# Mutating an antibody Fv against a DUF7683 domain

Burying a carboxylate costs it its water, while leaving an aromatic ring exposed wastes hydrophobic surface. The site on this target, a DUF7683 domain-containing protein from Bacteroidota, poses both problems at once, because acidic and nonpolar side chains lie intermixed along its strands and loops. Every structure and binding outcome here is a computer prediction, not a measurement.

Target: METEVQRLISWFDKETDSLISEYNIEVLISLDELKTIFDPYPDDPLMYMVYDISPEIGVSLNKYFPFSFDFEKYSYQLDCFTAGT

Starting Fv: VH: DVQLQESGPSLVKPSQTLSLTCSVTGDSITKRYWSWIRKFPGNRLEYMGYVAPDGKAKYNPSLKSRISITRDTSKNQYYLDLNSVTTEDTATYYCANINFDYWGQGTLVTVSA VL: DIVLTQSPATLSVTPGNSVSLSCRASQSIRGRLHWYQQKSHESPRLLIKAASILESGIPSRFSGSGSGTDFTLSINSVETEDFGMYFCQQYFTRRRTFGGGTKLEIK

Predicted starting complex, target first:
Amino acid sequence: METEVQRLISWFDKETDSLISEYNIEVLISLDELKTIFDPYPDDPLMYMVYDISPEIGVSLNKYFPFSFDFEKYSYQLDCFTAGT
Amino acid sequence: DVQLQESGPSLVKPSQTLSLTCSVTGDSITKRYWSWIRKFPGNRLEYMGYVAPDGKAKYNPSLKSRISITRDTSKNQYYLDLNSVTTEDTATYYCANINFDYWGQGTLVTVSA
Amino acid sequence: DIVLTQSPATLSVTPGNSVSLSCRASQSIRGRLHWYQQKSHESPRLLIKAASILESGIPSRFSGSGSGTDFTLSINSVETEDFGMYFCQQYFTRRRTFGGGTKLEIK
């Protein structure tokens, strides 16, 4: 049975490794669309694991929603957690 | 299928450098973060550090002056060097893609005179 | 660094009984916590992703709950194969940290 999750972009300061912020993208892009952009492992068919966002992946994501990446200062990842409960 | 395998010596003398190799198959080493973790006698786990997709490494501050994590993208391998070891560095060493739960089998390294 | 405090350090249980293992974070980690099992002479095995998502192939007697700072791993009807070490691990920061572990042993 699928667990209800919220997916987001999280980014970290490259110098300190500290989390800077997160941006919920659940309503902006579907799982099927995420699968075409990311190369998920076969054993993670619902993309519950963390996936790094490269500059190339960032360009692909920007086809679905605007987002200002700064890969010189930050590292970015696709992340998820359970919604609410 | 992603697989990781550690290789290197099982015995290192004090004051020498412990050097380990992690061979990765089933994924490109340039796409992910790759880490080293060790388990001490008594079962305590310590995260040692990682190498990022851009080749930059970051380390546990407790090891900062002694540790180096590097990679060779043509061989799809990454490496651990731990300098000036003591008997307190005796542990089972694992390479891992911690974010995706892929671990090597682990290799026991004993530091003994 | 984010400190993860696991309790109890050792939990003795008779097979068939249920147990709960605690992991408390020194600051909110917003559900970014994995649970691992490590049996003697084995590599760690992922049990629970993102605080509550059961990994494929893990028996349904395992479950995870919690958010923020307080997290629980529950095992309904412990089986003899379940004895070993259990670790929580946060991925809220790039420098991952582990809890000290809980040893689950036969009573």

Numbering runs sequentially along each chain. Antibody residues are marked heavy or light, and unmarked ones belong to the target.

## Step 1: heavy N99S, heavy F100A and light S52N

Two mutations shrink CDR-H3 side chains, and the third lengthens one in CDR-L2. The starting Fv has no reliable pose, so the old contacts are unknown. The variant is predicted to bind better and becomes the running best. Heavy S99 lies against V50, heavy A100 against Y41, and light N52 packs and hydrogen-bonds with T82. Any of the three could be responsible.

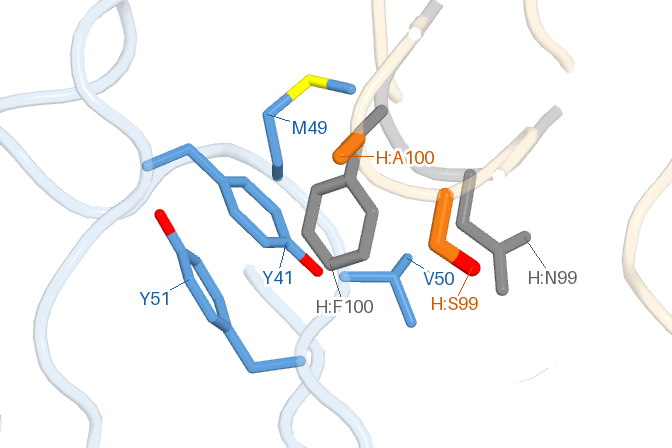
Heavy N99S and F100A near Y41, M49 and V50, with old side chains gray, new ones orange and target residues blue. In every panel, a dashed line is a polar contact in that particular model; the text counts only contacts that most of the models share.

## Step 2: light R95G

Light R95, in CDR-L3, only grazes D17. With glycine here, predicted binding is far worse, and no convincing pose emerges. So faint a contact does not explain the loss; glycine may loosen the loop.

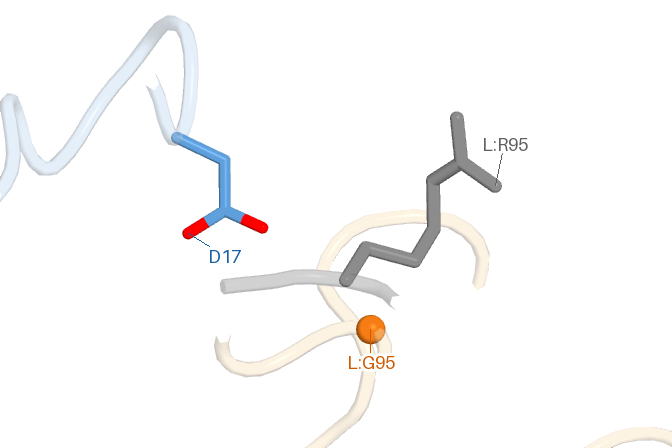
Light R95G beside D17.

## Step 3: heavy D54G and heavy A100T

Heavy D54, in CDR-H2, forms a salt bridge with K14, and heavy A100 rests on Y41. This pair is predicted to bind worse. Neither new residue holds a contact, and although other heavy residues reach D39 and Y41, light L46 and light K49 leave M49. The interface seems to shift, but the blame cannot be divided.

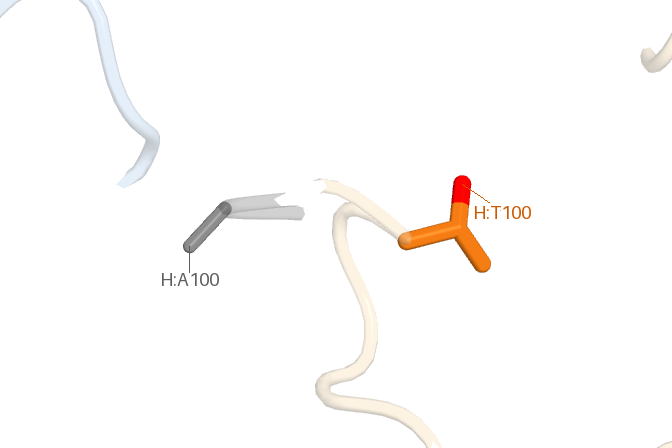
Heavy A100T, with the old binder overlaid on the new pose and no target residue near enough to draw.

## Step 4: light G31R and light R96Y

Light G31, in CDR-L1, brushes F81, while light R96, in CDR-L3, has no stable partner. Predicted binding improves, and both mutations join the running best. Light R31 packs on F81 and T85 and hydrogen-bonds to T82 and T85, whereas light Y96 makes no lasting contact. Elsewhere heavy K58 gains a salt bridge to D17, and heavy D54 loses its own to K14. The arginine's reach is the visible gain, though an indirect contribution from the tyrosine remains possible.

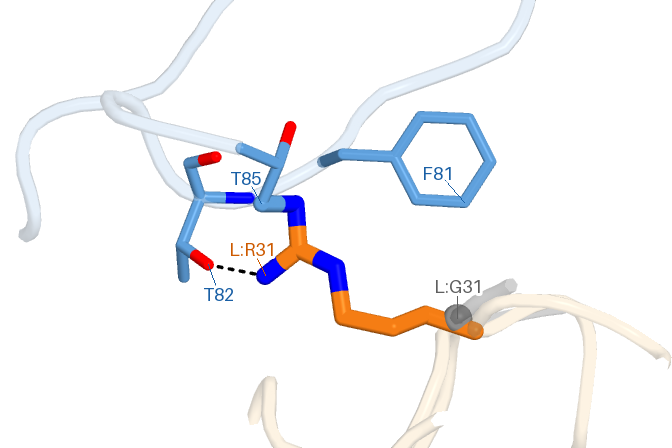
Light G31R with F81, T82 and T85.

## Step 5: light E55M

Light E55, in CDR-L2, sits just within reach of M49. The methionine variant is predicted to bind far better and takes over as the running best. Light M55 packs on both Y48 and M49. Light K49 also gains a salt bridge to D79 and a hydrogen bond to the C80 backbone, and light Y91 bonds to D79. A flexible nonpolar chain probably suits this greasy patch much better than a carboxylate does, letting its neighbours settle too.

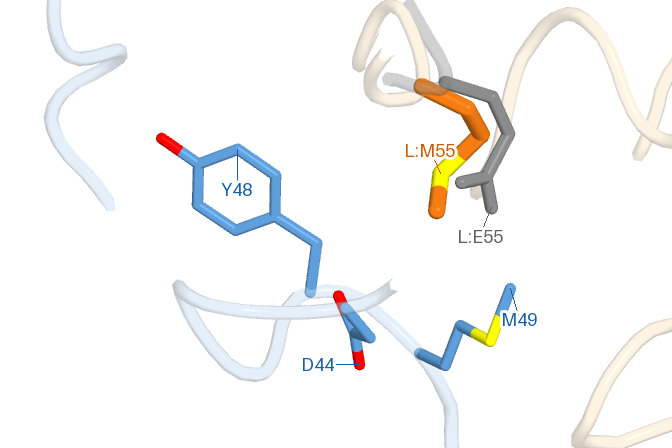
Light E55M with D44, Y48 and M49.

## Step 6: heavy A100F and light F92L

Heavy A100 touches Y41, and light F92, in CDR-L3, packs on L19. Predicted binding stays about level, so neither mutation is kept. Heavy F100 finds no steady partner and light L92 only skims F12 and L19, while heavy Y102 picks up M49. The original contacts look dispensable or replaceable.

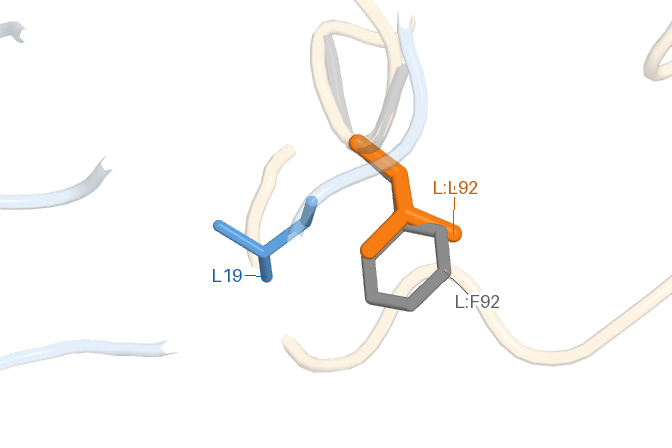
Light F92L beside L19.

## Step 7: light R94S

Light R94, in CDR-L3, packs on F12 and D17, pairs backbone to backbone with D17, hydrogen-bonds to S75 and forms a salt bridge with D52. Serine leaves the Fv predicted to bind far worse. Light S94 manages only a glancing contact with Q77. It is probably too short to pack here and hold the loop against the target.

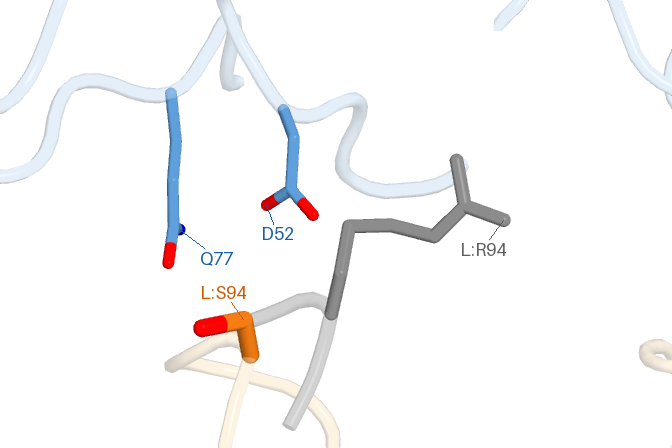
Light R94S near D52 and Q77, with the old binder overlaid on the new pose.

## Step 8: light R32N and light T93R

Light R32, in CDR-L1, packs on L19 and F81 and forms salt bridges with E22 and D79. Light T93, in CDR-L3, lightly meets F12 and D17. The double mutant is predicted to bind far worse and cannot be placed with confidence. Losing two salt bridges is a plausible cause, but the new arginine could also interfere.

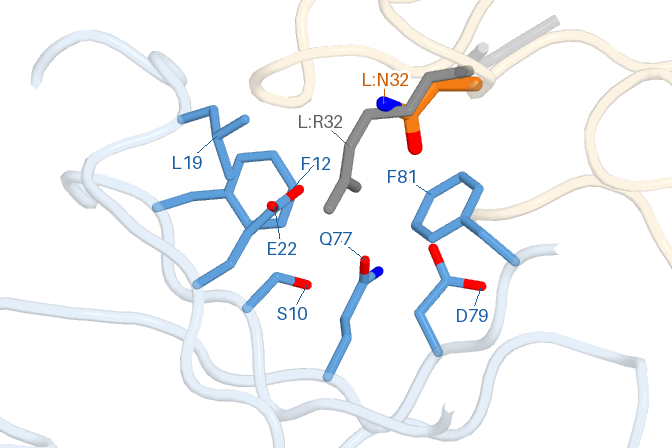
Light R32N amid L19, E22, D79 and F81, with the variant overlaid on the earlier pose.

## Step 9: light R32N

Now light R32 alone is replaced, the residue spanning L19, F81, E22 and D79. Again the prediction is far worse binding. Light N32 holds no contact, and light R31 loses a hydrogen bond to T82, so this mutation is damaging by itself. Arginine seems to fit because its stalk covers nonpolar surface while its charged tip meets two carboxylates.

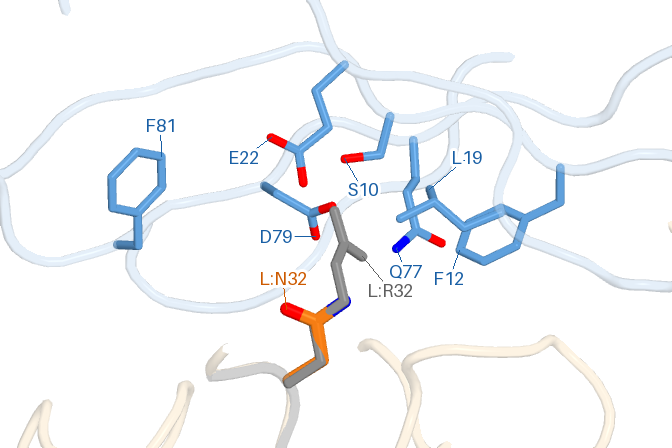
Light R32N with L19, E22, D79 and F81.

## Step 10: heavy A100L and light N52S

Heavy A100 leans on Y41, and light N52 packs and hydrogen-bonds with T82. Together the mutations are predicted to weaken binding. Heavy L100 has no settled contact, and light S52 hardly reaches T82. The lost hydrogen bond may matter, though this step cannot separate the two.

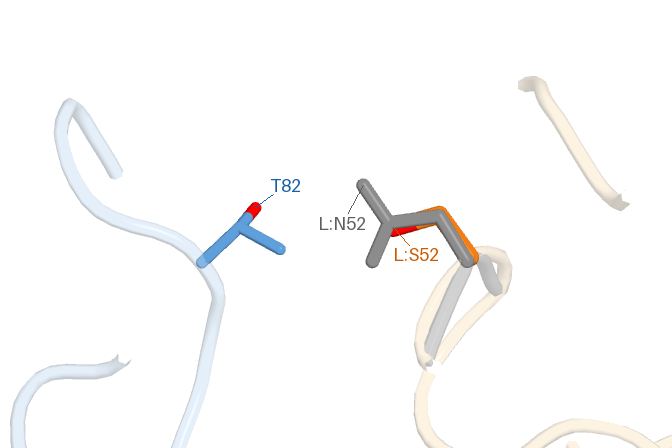
Light N52S beside T82.

## Step 11: light R94Y

Tyrosine replaces the arginine that contacts F12, D17, D52 and S75. Predicted binding falls sharply, and no dependable pose remains. Size alone is apparently not enough: a broad, rigid ring may not fit where a flexible chain does.

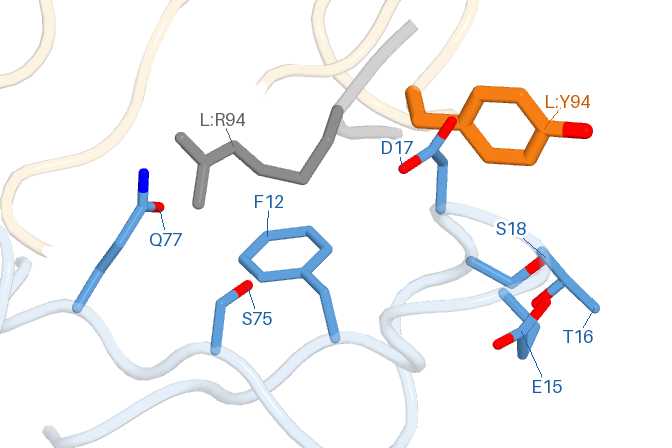
Light R94Y near F12, D17 and S75, with the variant overlaid on the earlier pose.

## Step 12: light R30K

Light R30, in CDR-L1, makes a salt bridge with E22. Lysine is predicted to bind about equally well and is not adopted. Light K30 keeps no steady contact, which suggests that this bridge adds little, perhaps because light R32 already engages E22.

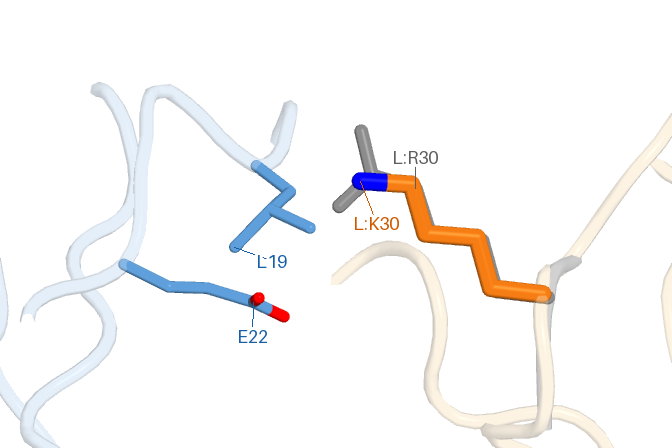
Light R30K with L19 and E22.

## Step 13: light I53T and light Y91H

Light I53, in CDR-L2, packs across Y48, C80, F81 and T82. Light Y91, in CDR-L3, packs on V50 and D79 and hydrogen-bonds to D79. The result is far worse predicted binding. Light T53 keeps Y48 and hydrogen-bonds to T82, light H91 packs on F81 instead, and light K49 loses its bridge to D79. New polar bonds seem not to repay the lost packing and D79 contacts, though each mutation's share is unknown.

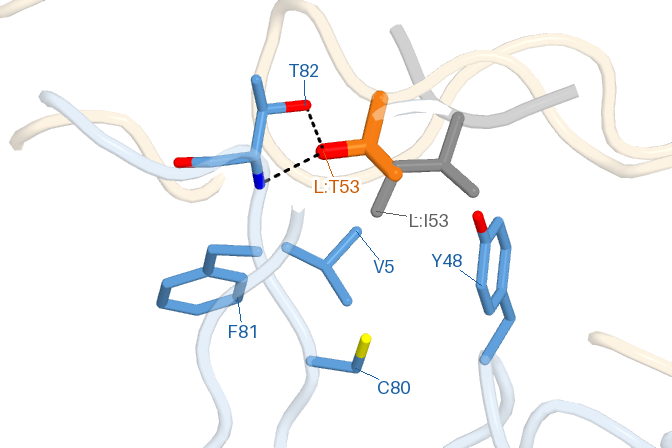
Light I53T with Y48, C80, F81 and T82.

## Step 14: heavy S99N, heavy A100F and light L54M

Heavy S99 grazes M49, V50 and D52, heavy A100 meets Y41, and light L54, in CDR-L2, brushes Y48. Predicted binding hardly moves, and the running best stands. Heavy N99 packs on V50 and bonds to its backbone, heavy F100 lacks a stable contact, and light M54 still only brushes Y48. Both starting CDR-H3 residues are thus tolerated in this background.

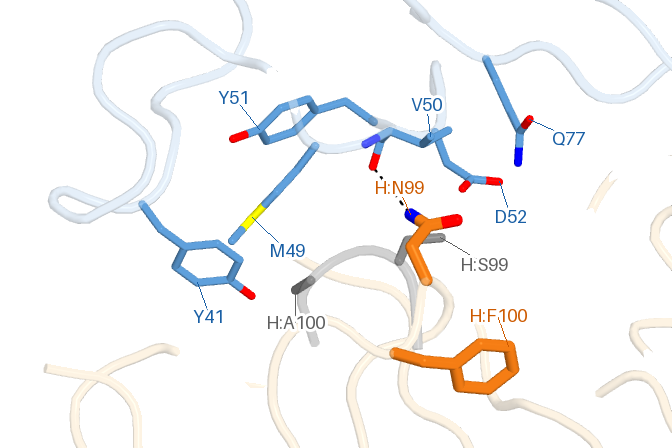
Heavy S99N and A100F near Y41, M49, V50 and D52.

## Step 15: heavy D101E and light R94K

Heavy D101, in CDR-H3, scarcely touches M49, while light R94 engages F12, D17, D52 and S75. The pair is predicted to bind much as before and is left aside. Heavy E101 packs on M49 and V50 and bonds to the V50 backbone. Light K94 retains everything except the D52 salt bridge, so that bridge may be optional, unless the glutamate compensates.

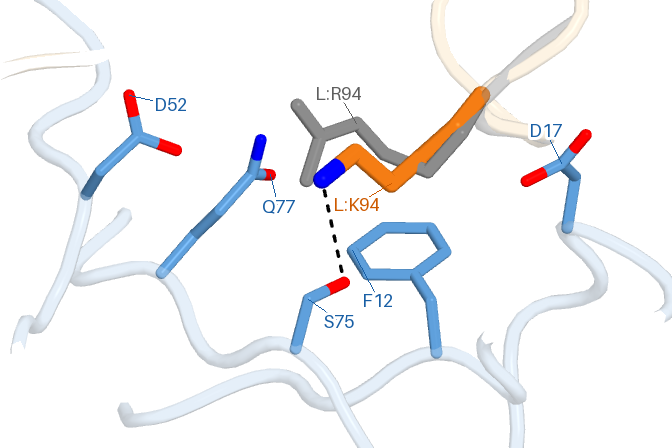
Light R94K with F12, D17, D52 and S75.

## Step 16: light Y91L

Light Y91 lays its ring on V50 and D79 and hydrogen-bonds to the latter. With leucine, the Fv is predicted to bind worse. Light L91 gives up both partners and just grazes F12. Tyrosine's reach and hydroxyl probably both count, since the shorter histidine also misses these partners.

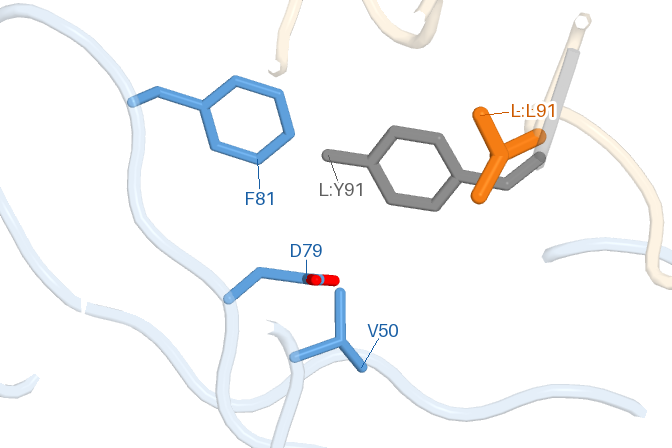
Light Y91L with V50, D79 and F81.

## Step 17: heavy A100L

This time the alanine against Y41 is changed alone. Predicted binding is essentially unchanged, and the alanine stays. Heavy L100 makes no lasting contact, at little apparent cost, which points to light N52S as the likelier cause of the loss in step 10.

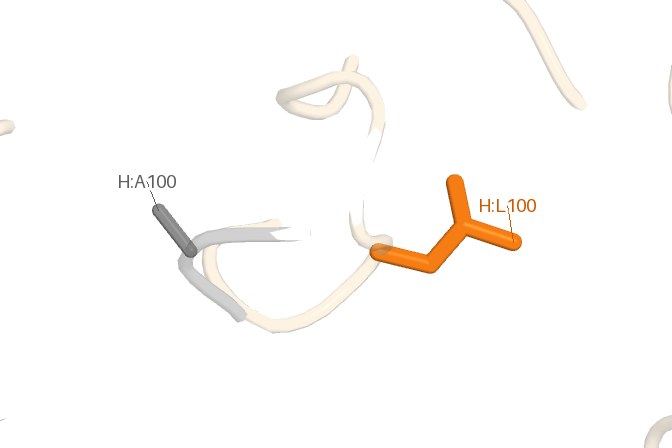
Heavy A100L, with the old binder overlaid on the new pose and no target residue within drawing range.

## Step 18: heavy S99G and light R94L

Heavy S99 skims M49, V50 and D52, and light R94 packs on F12 and D17, with polar bonds to D17, D52 and S75. The variant is predicted to bind about as well, and is not carried forward. Heavy G99 still skims M49 and V50. Light L94 loses D52 and S75 but preserves the packing and the backbone bond to D17. Arginine, lysine and leucine all share these contacts, so aliphatic packing appears to matter more than charge here.

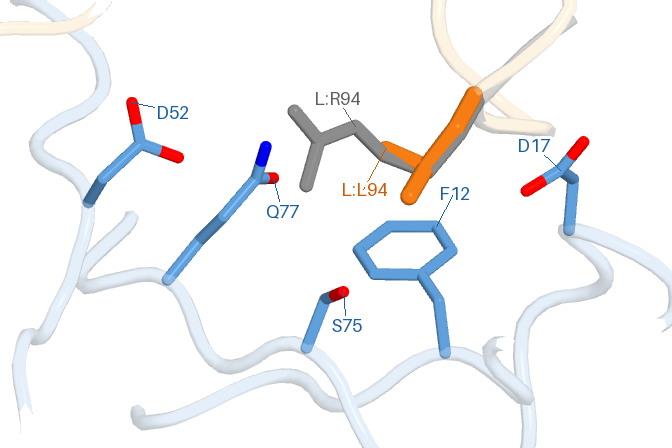
Light R94L with F12, D17, D52 and S75.

## The design as a whole

The overall best comes from step 5 and carries heavy N99S and F100A with light G31R, S52N, E55M and R96Y. It has a confident modelled interface and is predicted to bind far better than the starting Fv.

Final Fv: VH: DVQLQESGPSLVKPSQTLSLTCSVTGDSITKRYWSWIRKFPGNRLEYMGYVAPDGKAKYNPSLKSRISITRDTSKNQYYLDLNSVTTEDTATYYCANISADYWGQGTLVTVSA VL: DIVLTQSPATLSVTPGNSVSLSCRASQSIRRRLHWYQQKSHESPRLLIKAANILMSGIPSRFSGSGSGTDFTLSINSVETEDFGMYFCQQYFTRRYTFGGGTKLEIK

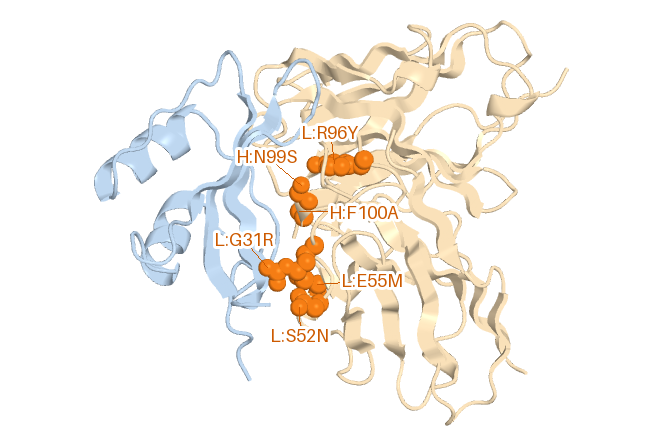
The final complex, with the target pale blue, the binder pale orange and side chains that differ from the start as orange spheres.

## What this target wants

The predictions favor an interface carried mainly by the light chain. The Y48 and M49 patch prefers methionine to glutamate at light 55, with light I53 packing alongside. D79 is met by light R32, light K49 and light Y91, and that arginine also spans L19, F81 and E22. Light R31 and light N52 supply hydrogen bonds to T82, though neither is tested alone. Light 94 needs a fairly long aliphatic segment to pack on F12 and D17, with charge apparently optional.

Heavy 99 to 101 and light 30, 54 and 92 look comparatively tolerant. The predictions argue against asparagine at light 32, serine or tyrosine at light 94, leucine at light 91 and glycine at light 95, whose cost shows that a residue can matter while making almost no contact.